# Nanobody design against a Flavobacteriaceae four-helix bundle protein

The site on this four helix bundle protein from Flavobacteriaceae poses a problem of mixed chemistry. Acidic side chains, lysines and a few leucines share one helical surface, so a binder has to cover nonpolar patches without stranding the charges beside them. All structures and binding outcomes here come from computation, and none has been measured.

Target sequence: MDYKKLDAWKHGFELVSLIYDETKSYPSEEIYGLVSQMRRSAVSIVSNIAEGSSRNSFKDYYRFIEIAYGSTVELETQVLISIRLGYLKSDSILEEITQLKKLLNGLKRYLKTKF

Starting binder, a 125-residue nanobody (VHH): DVQLVESGGGLVQPGGSLRLSCAASGRTISDYSMGWFRQAPGKAREFVVAIKYNGKTVDAVSLEGRFTISRDNAKNTVYLQINSLRPEDTAVYYCASTTLFLERHLLSPEKYDYWGQGTLVTVSS

Predicted complex (target, then binder):
């Protein structure tokens, strides 16, 4: 299946753009701190979805979706830290992360039916 | 299977109002962005208005606020209220769904995954 058609990949790909946009305004001392970490976490989500889709087994595919979910939770934590430090003014990114979790959980449930 | 079914089109007089409905199945509309597009004969499909899953809306500036999107999550239905109808509003109106949320992407028909069959609105003098 073409991973670019997956709701989770499309939403995650959109989220990467949002994270890059929002982290442009962080203090310059965060370039190699939170900015780098958050951008890496966001990219990892979509990278793992894509890699899982290339695997020959649904069990391997499922494992990569679990890794993508872990990166989503990591990013969520980094967003919460950013809000607490005053780098982000709103919780709109958290809404997008919540939606991505729903989409990833749906994909995990689907894949589990295929073992 | 995702299905979007538009209804409420018909013949109306200039200056009138019309409410279109889009009943969805296979997707819970509160989890997606929903949009309305229209296509006049011989023209490209044109963005009208969208509602993001978080309730925020995006309007086509050229339509002067005459088009309002709303939704009823309990009925899994999206609405388009069209006011002050003009002959140039004559078109087939389409409901569409996408998981995307950036405003610049919601304007583009190619960014939407699922489409309804359309409902014809004819505005005649």
């Amino acid at each position: 299946m073409d991973y670019k058609k997956l709701d989770a990949w499309k939403h995650g790909f959109e989220l990467v753009s949002l994270i890059y946009d929002e982290t442009k305004s962080y203090p310059s001392e965060e370039i190699y701190g939170l900015v780098s970490q958050m951008r890496r976490s966001a990219v990892s989500i979509v990278s793992n979805i894509a890699e899982g889709s290339s695997r020959n087994s649904f069990k391997d595919y499922y494992r990569f979706i679990e890794i993508a979910y872990g990166s989503t939770v990591e990013l969520e934590t980094q967003v919460l830290i950013s809000i607490r430090l005053g780098y982000l003014k709103s919780d709109s990114i958290l809404e997008e992360i919540t939606q991505l979790k729903k989409l990833l959980n749906g994909l995990k449930r689907y894949l589990k039916t295929k073992f | 299977d995702v299905q979007l079914v538009e209804s409420g089109g018909g013949l109306v007089q200039p200056g009138g109002s019309l409410r279109l409905s889009c009943a969805a199945s296979g997707r819970t509309i509160s989890d997606y962005s929903m949009g309305w597009f229209r296509q006049a004969p011989g023209k490209a499909r044109e963005f009208v208005v969208a509602i993001k899953y978080n309730g925020k809306t995006v309007d086509a500036v050229s339509l002067e606020g005459r088009f309002t999107i709303s939704r009823d999550n309990a009925k899994n239905t999206v609405y388009l209220q069209i006011n002050s109808l003009r002959p140039e509003d004559t078109a087939v109106y389409y409901c569409a769904s996408t998981t995307l949320f950036l405003e610049r992407h919601l304007l583009s028909p190619e960014k939407y995954d699922y489409w309804g069959q359309g409902t014809l609105v004819t505005v005649s003098s």

Residues are numbered sequentially along each chain, not by an antibody scheme. The binder's CDR3 lies along the target's D7 to L18, CDR1 reaches the target's D7, Q99 and K102, and CDR2 sits by the target's E95 and E96. Each trial swaps one or two binder residues in the incumbent, the best design so far, and is compared with it.

## 1. L102K

The L102K swap seems to hurt predicted binding. In CDR3, L102 rests against the target's E14 and hydrogen-bonds to it through the backbone. Lysine might look like a natural partner for that glutamate, but the variant has no reliable modelled pose. Leucine's nonpolar bulk may suit this spot better than a flexible charge. The starting design remains the incumbent.

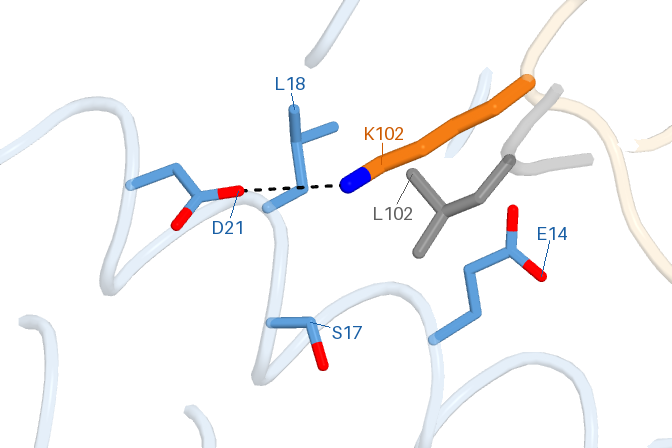
L102K beside the target's E14, S17, L18 and D21, with the old side chain in gray, the new one in orange and target residues in blue. Dashes in these pictures mark polar contacts in a single prediction; the text follows the consensus of the predictions, so the two can differ.

## 2. T99Y

The predicted effect of T99Y is unfavorable for binding. The binder's T99, in CDR3, nestles against the target's D7 and K10 and makes a backbone hydrogen bond to H11. The tyrosine variant cannot be placed with confidence, possibly because the ring is too large for this space. Threonine stays.

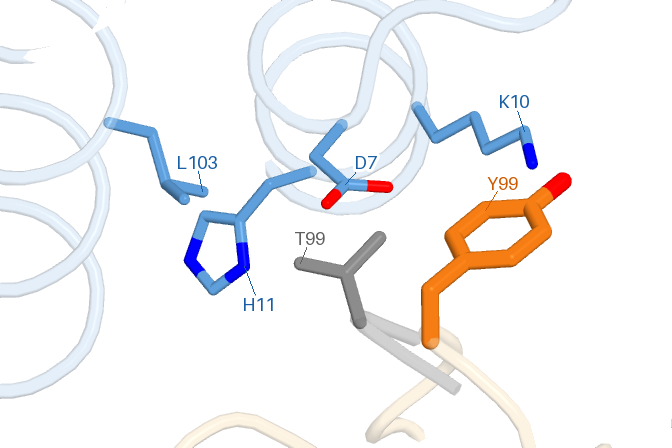
T99Y with the target's D7, K10, H11 and L103.

## 3. L100F + F101Y

The L100F + F101Y variant should bind less tightly than the incumbent. In CDR3, L100 touches the target's E14, while F101 lies among H11, E14, L15, L18 and E96 and makes a backbone hydrogen bond to E14. The variant's pose is uncertain. A hydroxyl near the target's leucines could be costly, as could extra bulk at position 100. The trial cannot separate the two, and neither is kept.

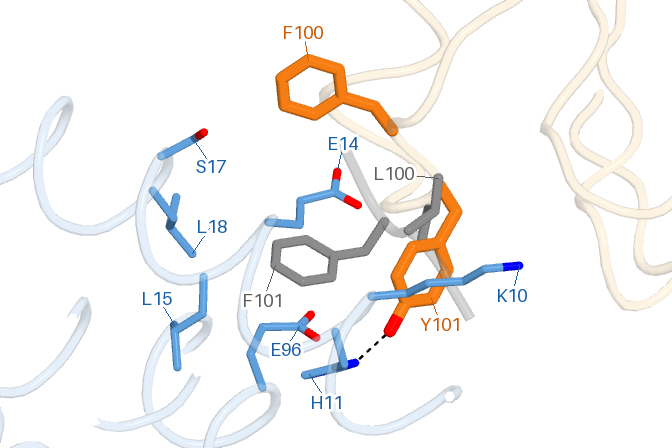
L100F + F101Y with target residues including K10, H11, E14, L15, L18 and E96.

## 4. N54R + H105R

For N54R + H105R, predicted affinity falls. N54 in CDR2 hydrogen-bonds to the target's E95, and H105 in CDR3 both touches and hydrogen-bonds to the target's E14. Arginine complements glutamate in charge, yet no convincing pose emerges. One or both sites may need a shorter polar side chain. The pair is dropped.

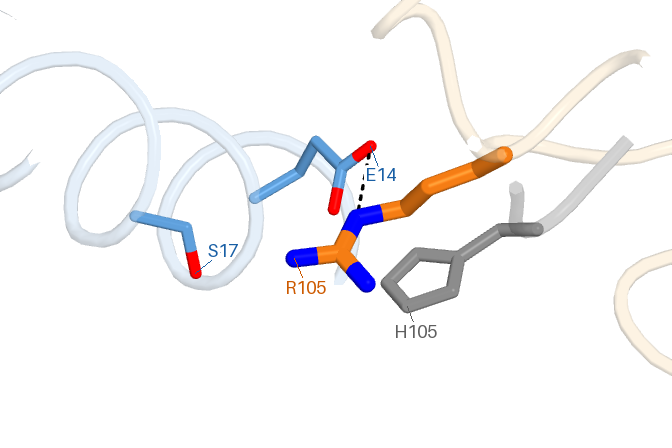
H105R with the target's E14 and S17.

## 5. D31E

With D31E, affinity will probably stay put. D31 in CDR1 has a backbone hydrogen bond to the target's Q99 and a salt bridge to K102. The longer glutamate keeps the hydrogen bond and loses the bridge, which suggests that this charge pair contributes little. The incumbent keeps its aspartate.

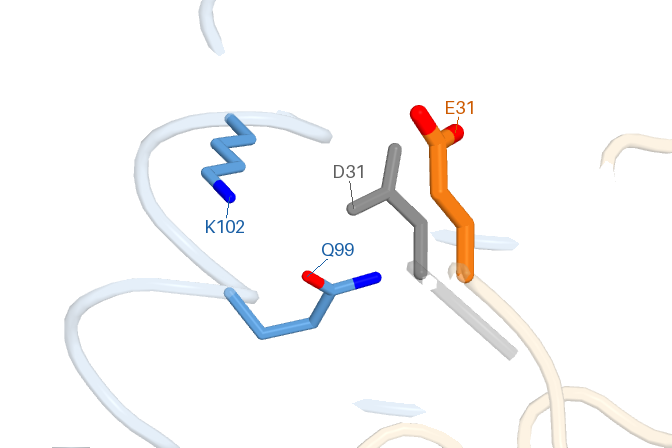
D31E with the target's Q99 and K102.

## 6. R27H + Y32G

Under R27H + Y32G, predicted affinity moves downward. Both CDR1 residues engage the target's D7, R27 through a salt bridge and Y32 through a hydrogen bond and close contact. Histidine is shorter and usually uncharged, and glycine has no side chain, so either could weaken the hold on D7. The variant has no dependable pose to check this against and is set aside.

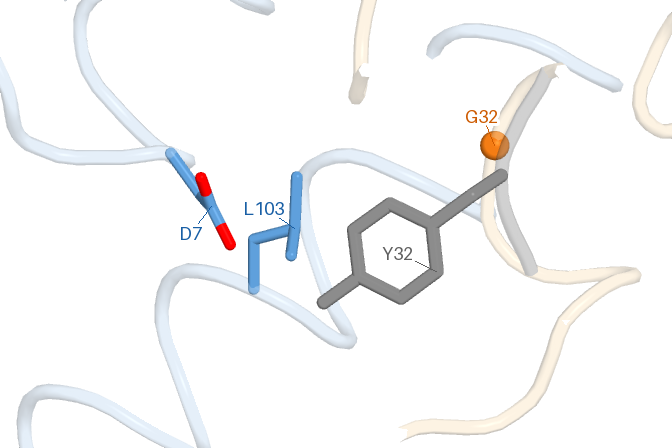
Y32G near the target's D7 and L103, with the variant laid onto the earlier design's pose.

## 7. T99V

The T99V swap seems to help predicted binding greatly. Valine has nearly the shape of threonine, with a methyl in place of the hydroxyl. It keeps the contacts with the target's D7 and K10, although the backbone hydrogen bond to H11 is absent from this model. No new contact accounts for the gain. Together with T99Y, the result suggests a snug space that favors a small nonpolar group, perhaps because a hydroxyl is costly to bury there. This variant becomes the incumbent.

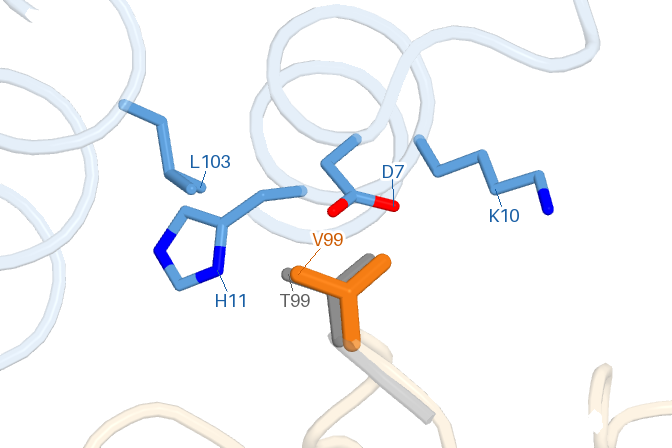
T99V with the target's D7, K10, H11 and L103.

## 8. R104V + D113G

The computed effect of R104V + D113G is strongly unfavorable for binding. In CDR3, R104 only grazes the target's S17 and D21, while D113 forms a salt bridge with the target's K10 and sits near the like-charged D7. Removing both charges leaves no trustworthy pose. Loss of the K10 bridge is a plausible cause, but loss of the arginine or a more flexible loop could also contribute. Neither swap is kept.

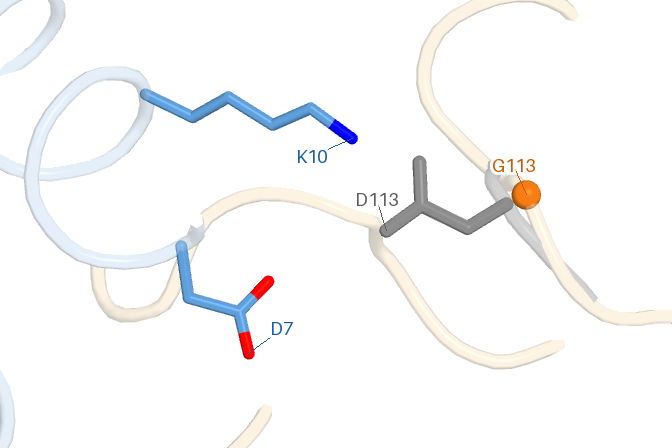
D113G near the target's D7 and K10, with the variant laid onto the earlier design's pose.

## 9. Y53F + L100N

The Y53F + L100N variant should bind about as well as the incumbent. Y53 in CDR2 hydrogen-bonds to the target's E96 and to the backbone of E95 and E96, and leans on E96 and Q99. Phenylalanine gives up those bonds but lies against all three residues. At binder position 100, asparagine keeps leucine's contact with the target's E14 and loses the one with K10. Unless the swaps offset each other, the lost contacts appear dispensable. The incumbent is unchanged.

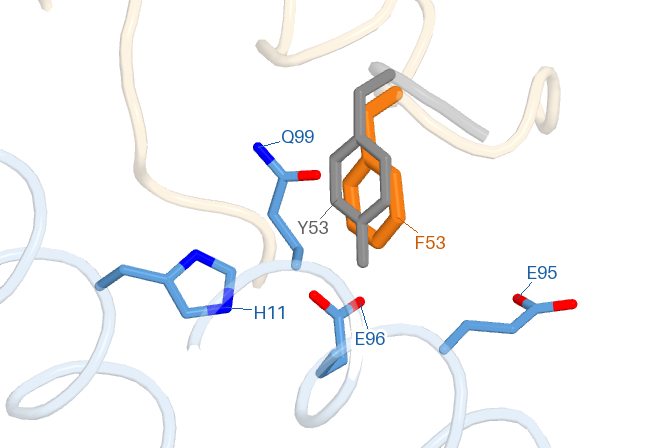
Y53F with the target's H11, E95, E96 and Q99.

## 10. K52H + D113W

For K52H + D113W, predicted affinity falls sharply. K52 in CDR2 has only a glancing contact with the target's E96. Tryptophan at position 113 cannot form the salt bridge to the target's K10 and adds a bulky ring between charged residues. The complex is not modelled with confidence. The result fits a need for an acid at 113, although the swap is again not isolated. Both swaps are discarded.

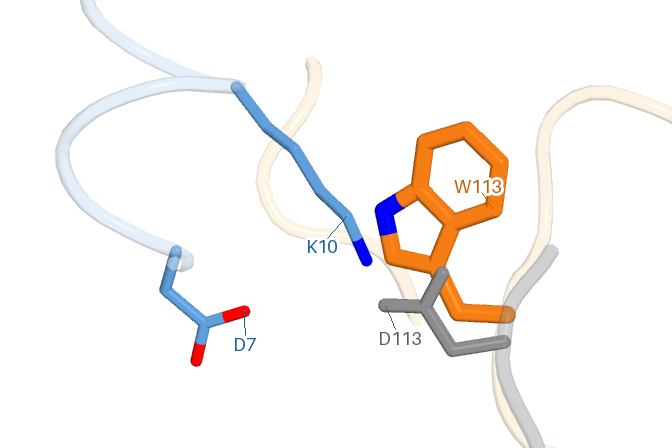
D113W with the target's D7 and K10.

## 11. L100Y

With L100Y, affinity will probably decrease. Tyrosine touches the target's K10 and E14 just as leucine does, while the salt bridge from the binder's D31 to the target's K102 disappears. D31E lost that bridge at no apparent cost, so the contacts do not fully explain the drop. A large ring may shift how the binder sits, which would also fit the trial containing L100F. Leucine stays.

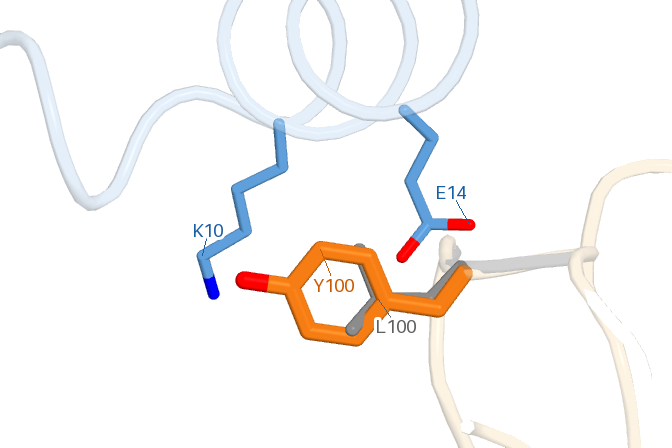
L100Y with the target's K10 and E14.

## 12. K56R + L102H

Under K56R + L102H, computed affinity moves steeply downward. K56 in CDR2 has no persistent contact with the target, whereas the binder's L102 lies against the target's E14 and bonds to it through the backbone. The variant finds no credible pose. Since L102K also fared poorly, a polar replacement for this leucine is the likelier cause, though K56R is not tested alone. The incumbent stands.

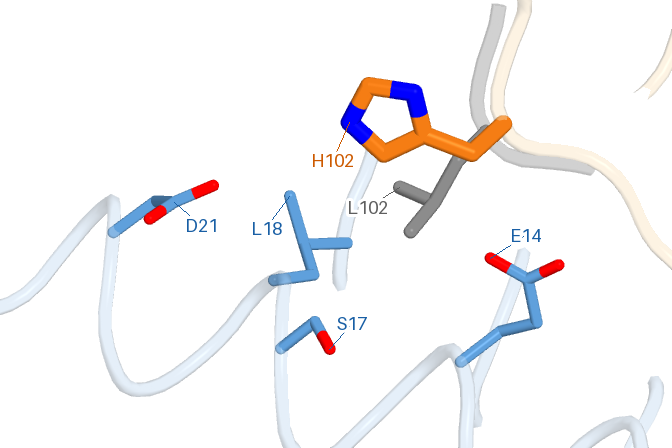
L102H with the target's E14, S17, L18 and D21.

## 13. Y32N

The Y32N swap seems to hurt predicted binding. Tyrosine touches and hydrogen-bonds to the target's D7, while the shorter asparagine makes no lasting contact with the target. The binder's D113 also ceases to sit close to D7, but any relief of repulsion does not make up the loss. The cost could lie in the missing contact or in poorer support for the binder's loops. Tyrosine is retained.

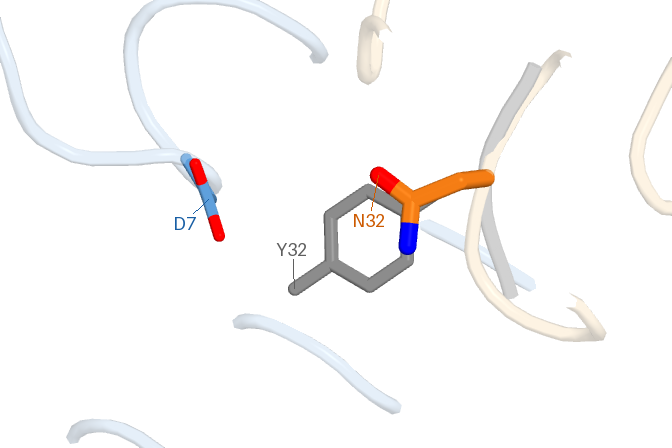
Y32N with the target's D7.

## 14. V99K + F101N

The predicted effect of V99K + F101N is highly unfavorable for binding. The binder's V99 fits against the target's D7 and K10, and F101 spans H11, E14, L15, L18 and E96. Lysine brings a long, charged chain next to K10, and asparagine removes the ring that covers the leucines. Either could explain why no reliable pose remains. Neither is carried forward.

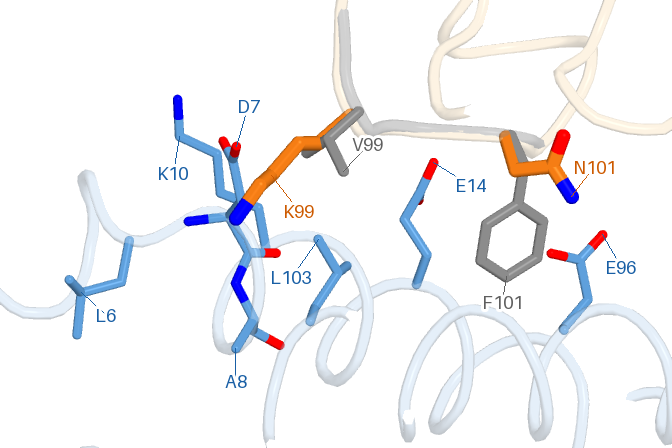
V99K + F101N near target residues including D7, K10, E14 and E96, with the variant laid onto the earlier design's pose.

## 15. D113E

The D113E variant should bind about as tightly as the incumbent. Glutamate preserves the salt bridge to the target's K10 and adds some close contact with it, while remaining near the like-charged D7. Alongside the glycine and tryptophan trials, this suggests that the charge matters more than the length of the side chain. Aspartate stays.

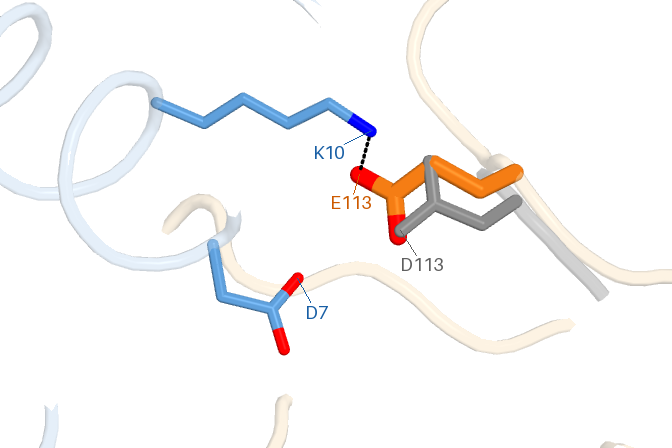
D113E with the target's D7 and K10.

## 16. Y53V + L100I

For Y53V + L100I, predicted affinity rises. Valine at position 53 gives up tyrosine's hydrogen bonds and contacts around the target's E95, E96 and Q99, and has no steady partner. Isoleucine at 100 still touches the target's E14 but no longer K10. Since contacts are only lost, they do not explain the gain. The β-branched side chains may favor a better loop shape, but neither swap can be credited alone. Both enter the new incumbent.

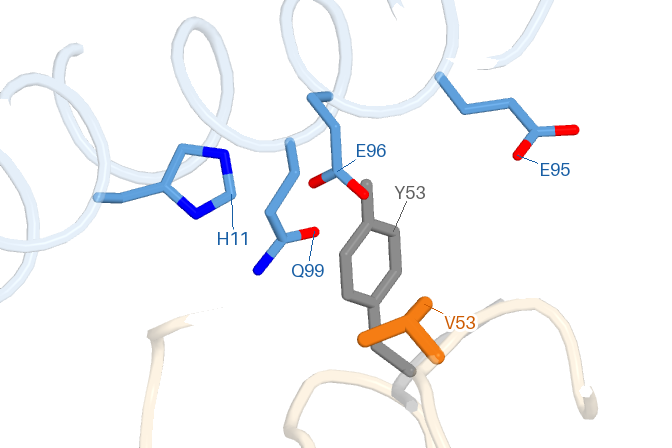
Y53V with the target's H11, E95, E96 and Q99.

## 17. Y32L + L107R

With Y32L + L107R, affinity will probably increase. In this incumbent Y32 only brushes the target's D7, and leucine makes no stable target contact. Neither does CDR3 position 107, before or after its swap. Elsewhere, the binder's V53 now touches the target's Q99, and D31 loses its backbone hydrogen bond to that residue.

The benefit appears indirect and cannot be assigned to either swap. Leucine may supply nonpolar support that asparagine and glycine lack, or arginine may suit a largely acidic site. Both swaps are kept.

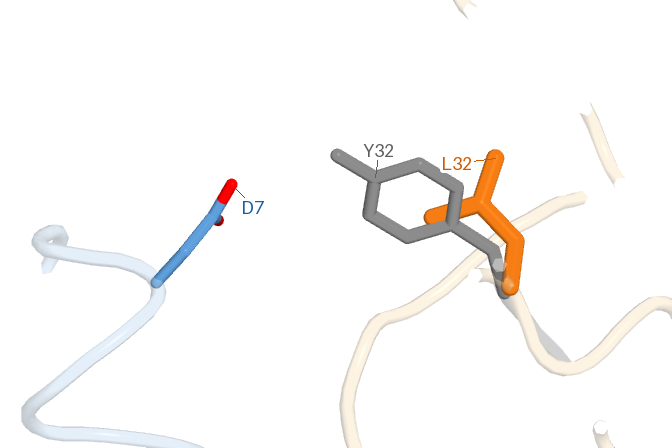
Y32L with the target's D7.

## The resulting design

The best design overall carries Y32L + Y53V + T99V + L100I + L107R. It is predicted to bind far better than the start, with moderate confidence in the modelled interface. That model shows the backbone hydrogen bond from the binder's V99 to the target's H11, and a salt bridge from the binder's R104 to the target's D21.

Final sequence: DVQLVESGGGLVQPGGSLRLSCAASGRTISDLSMGWFRQAPGKAREFVVAIKVNGKTVDAVSLEGRFTISRDNAKNTVYLQINSLRPEDTAVYYCASTVIFLERHLRSPEKYDYWGQGTLVTVSS

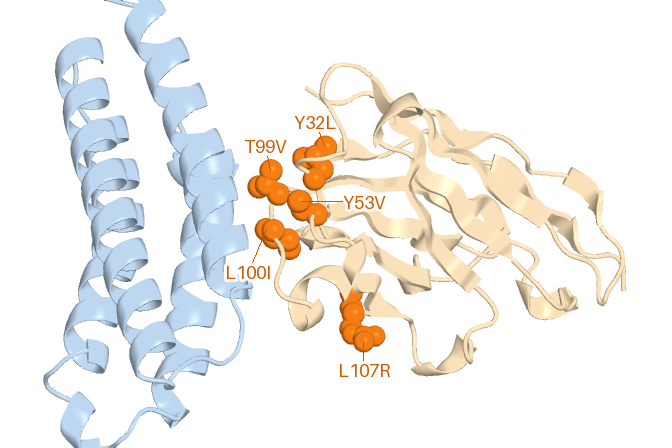
The whole final complex, with the target in pale blue, the binder in pale orange and side chains that differ from the start as orange spheres.

## What this target wants from a binder

The predictions favor an interface carried by CDR3, with nonpolar side chains at its center. The best isolated evidence is for a small valine at binder position 99, against the target's D7 and K10, and for leucine over lysine at 102, beside E14. Phenylalanine at 101 covers the target's H11, L15 and L18, though it is changed only in pairs. Position 100 does well with leucine or isoleucine.

Around this core, the models favor an acid of either length at binder position 113, facing the target's K10. They also retain the binder's R27, N54, R104 and H105 opposite the target's D7, E95, D21 and E14 respectively, again on evidence from paired swaps. The D31 salt bridge and Y53 hydrogen bonds appear optional. Position 32 does better in designs with tyrosine or leucine than with asparagine or glycine.

The predictions argue against large rings at 99 or 100, polar replacements at 101 or 102, and removing the acid at 113. They also give no support to installing a positive charge simply because a target glutamate is within reach.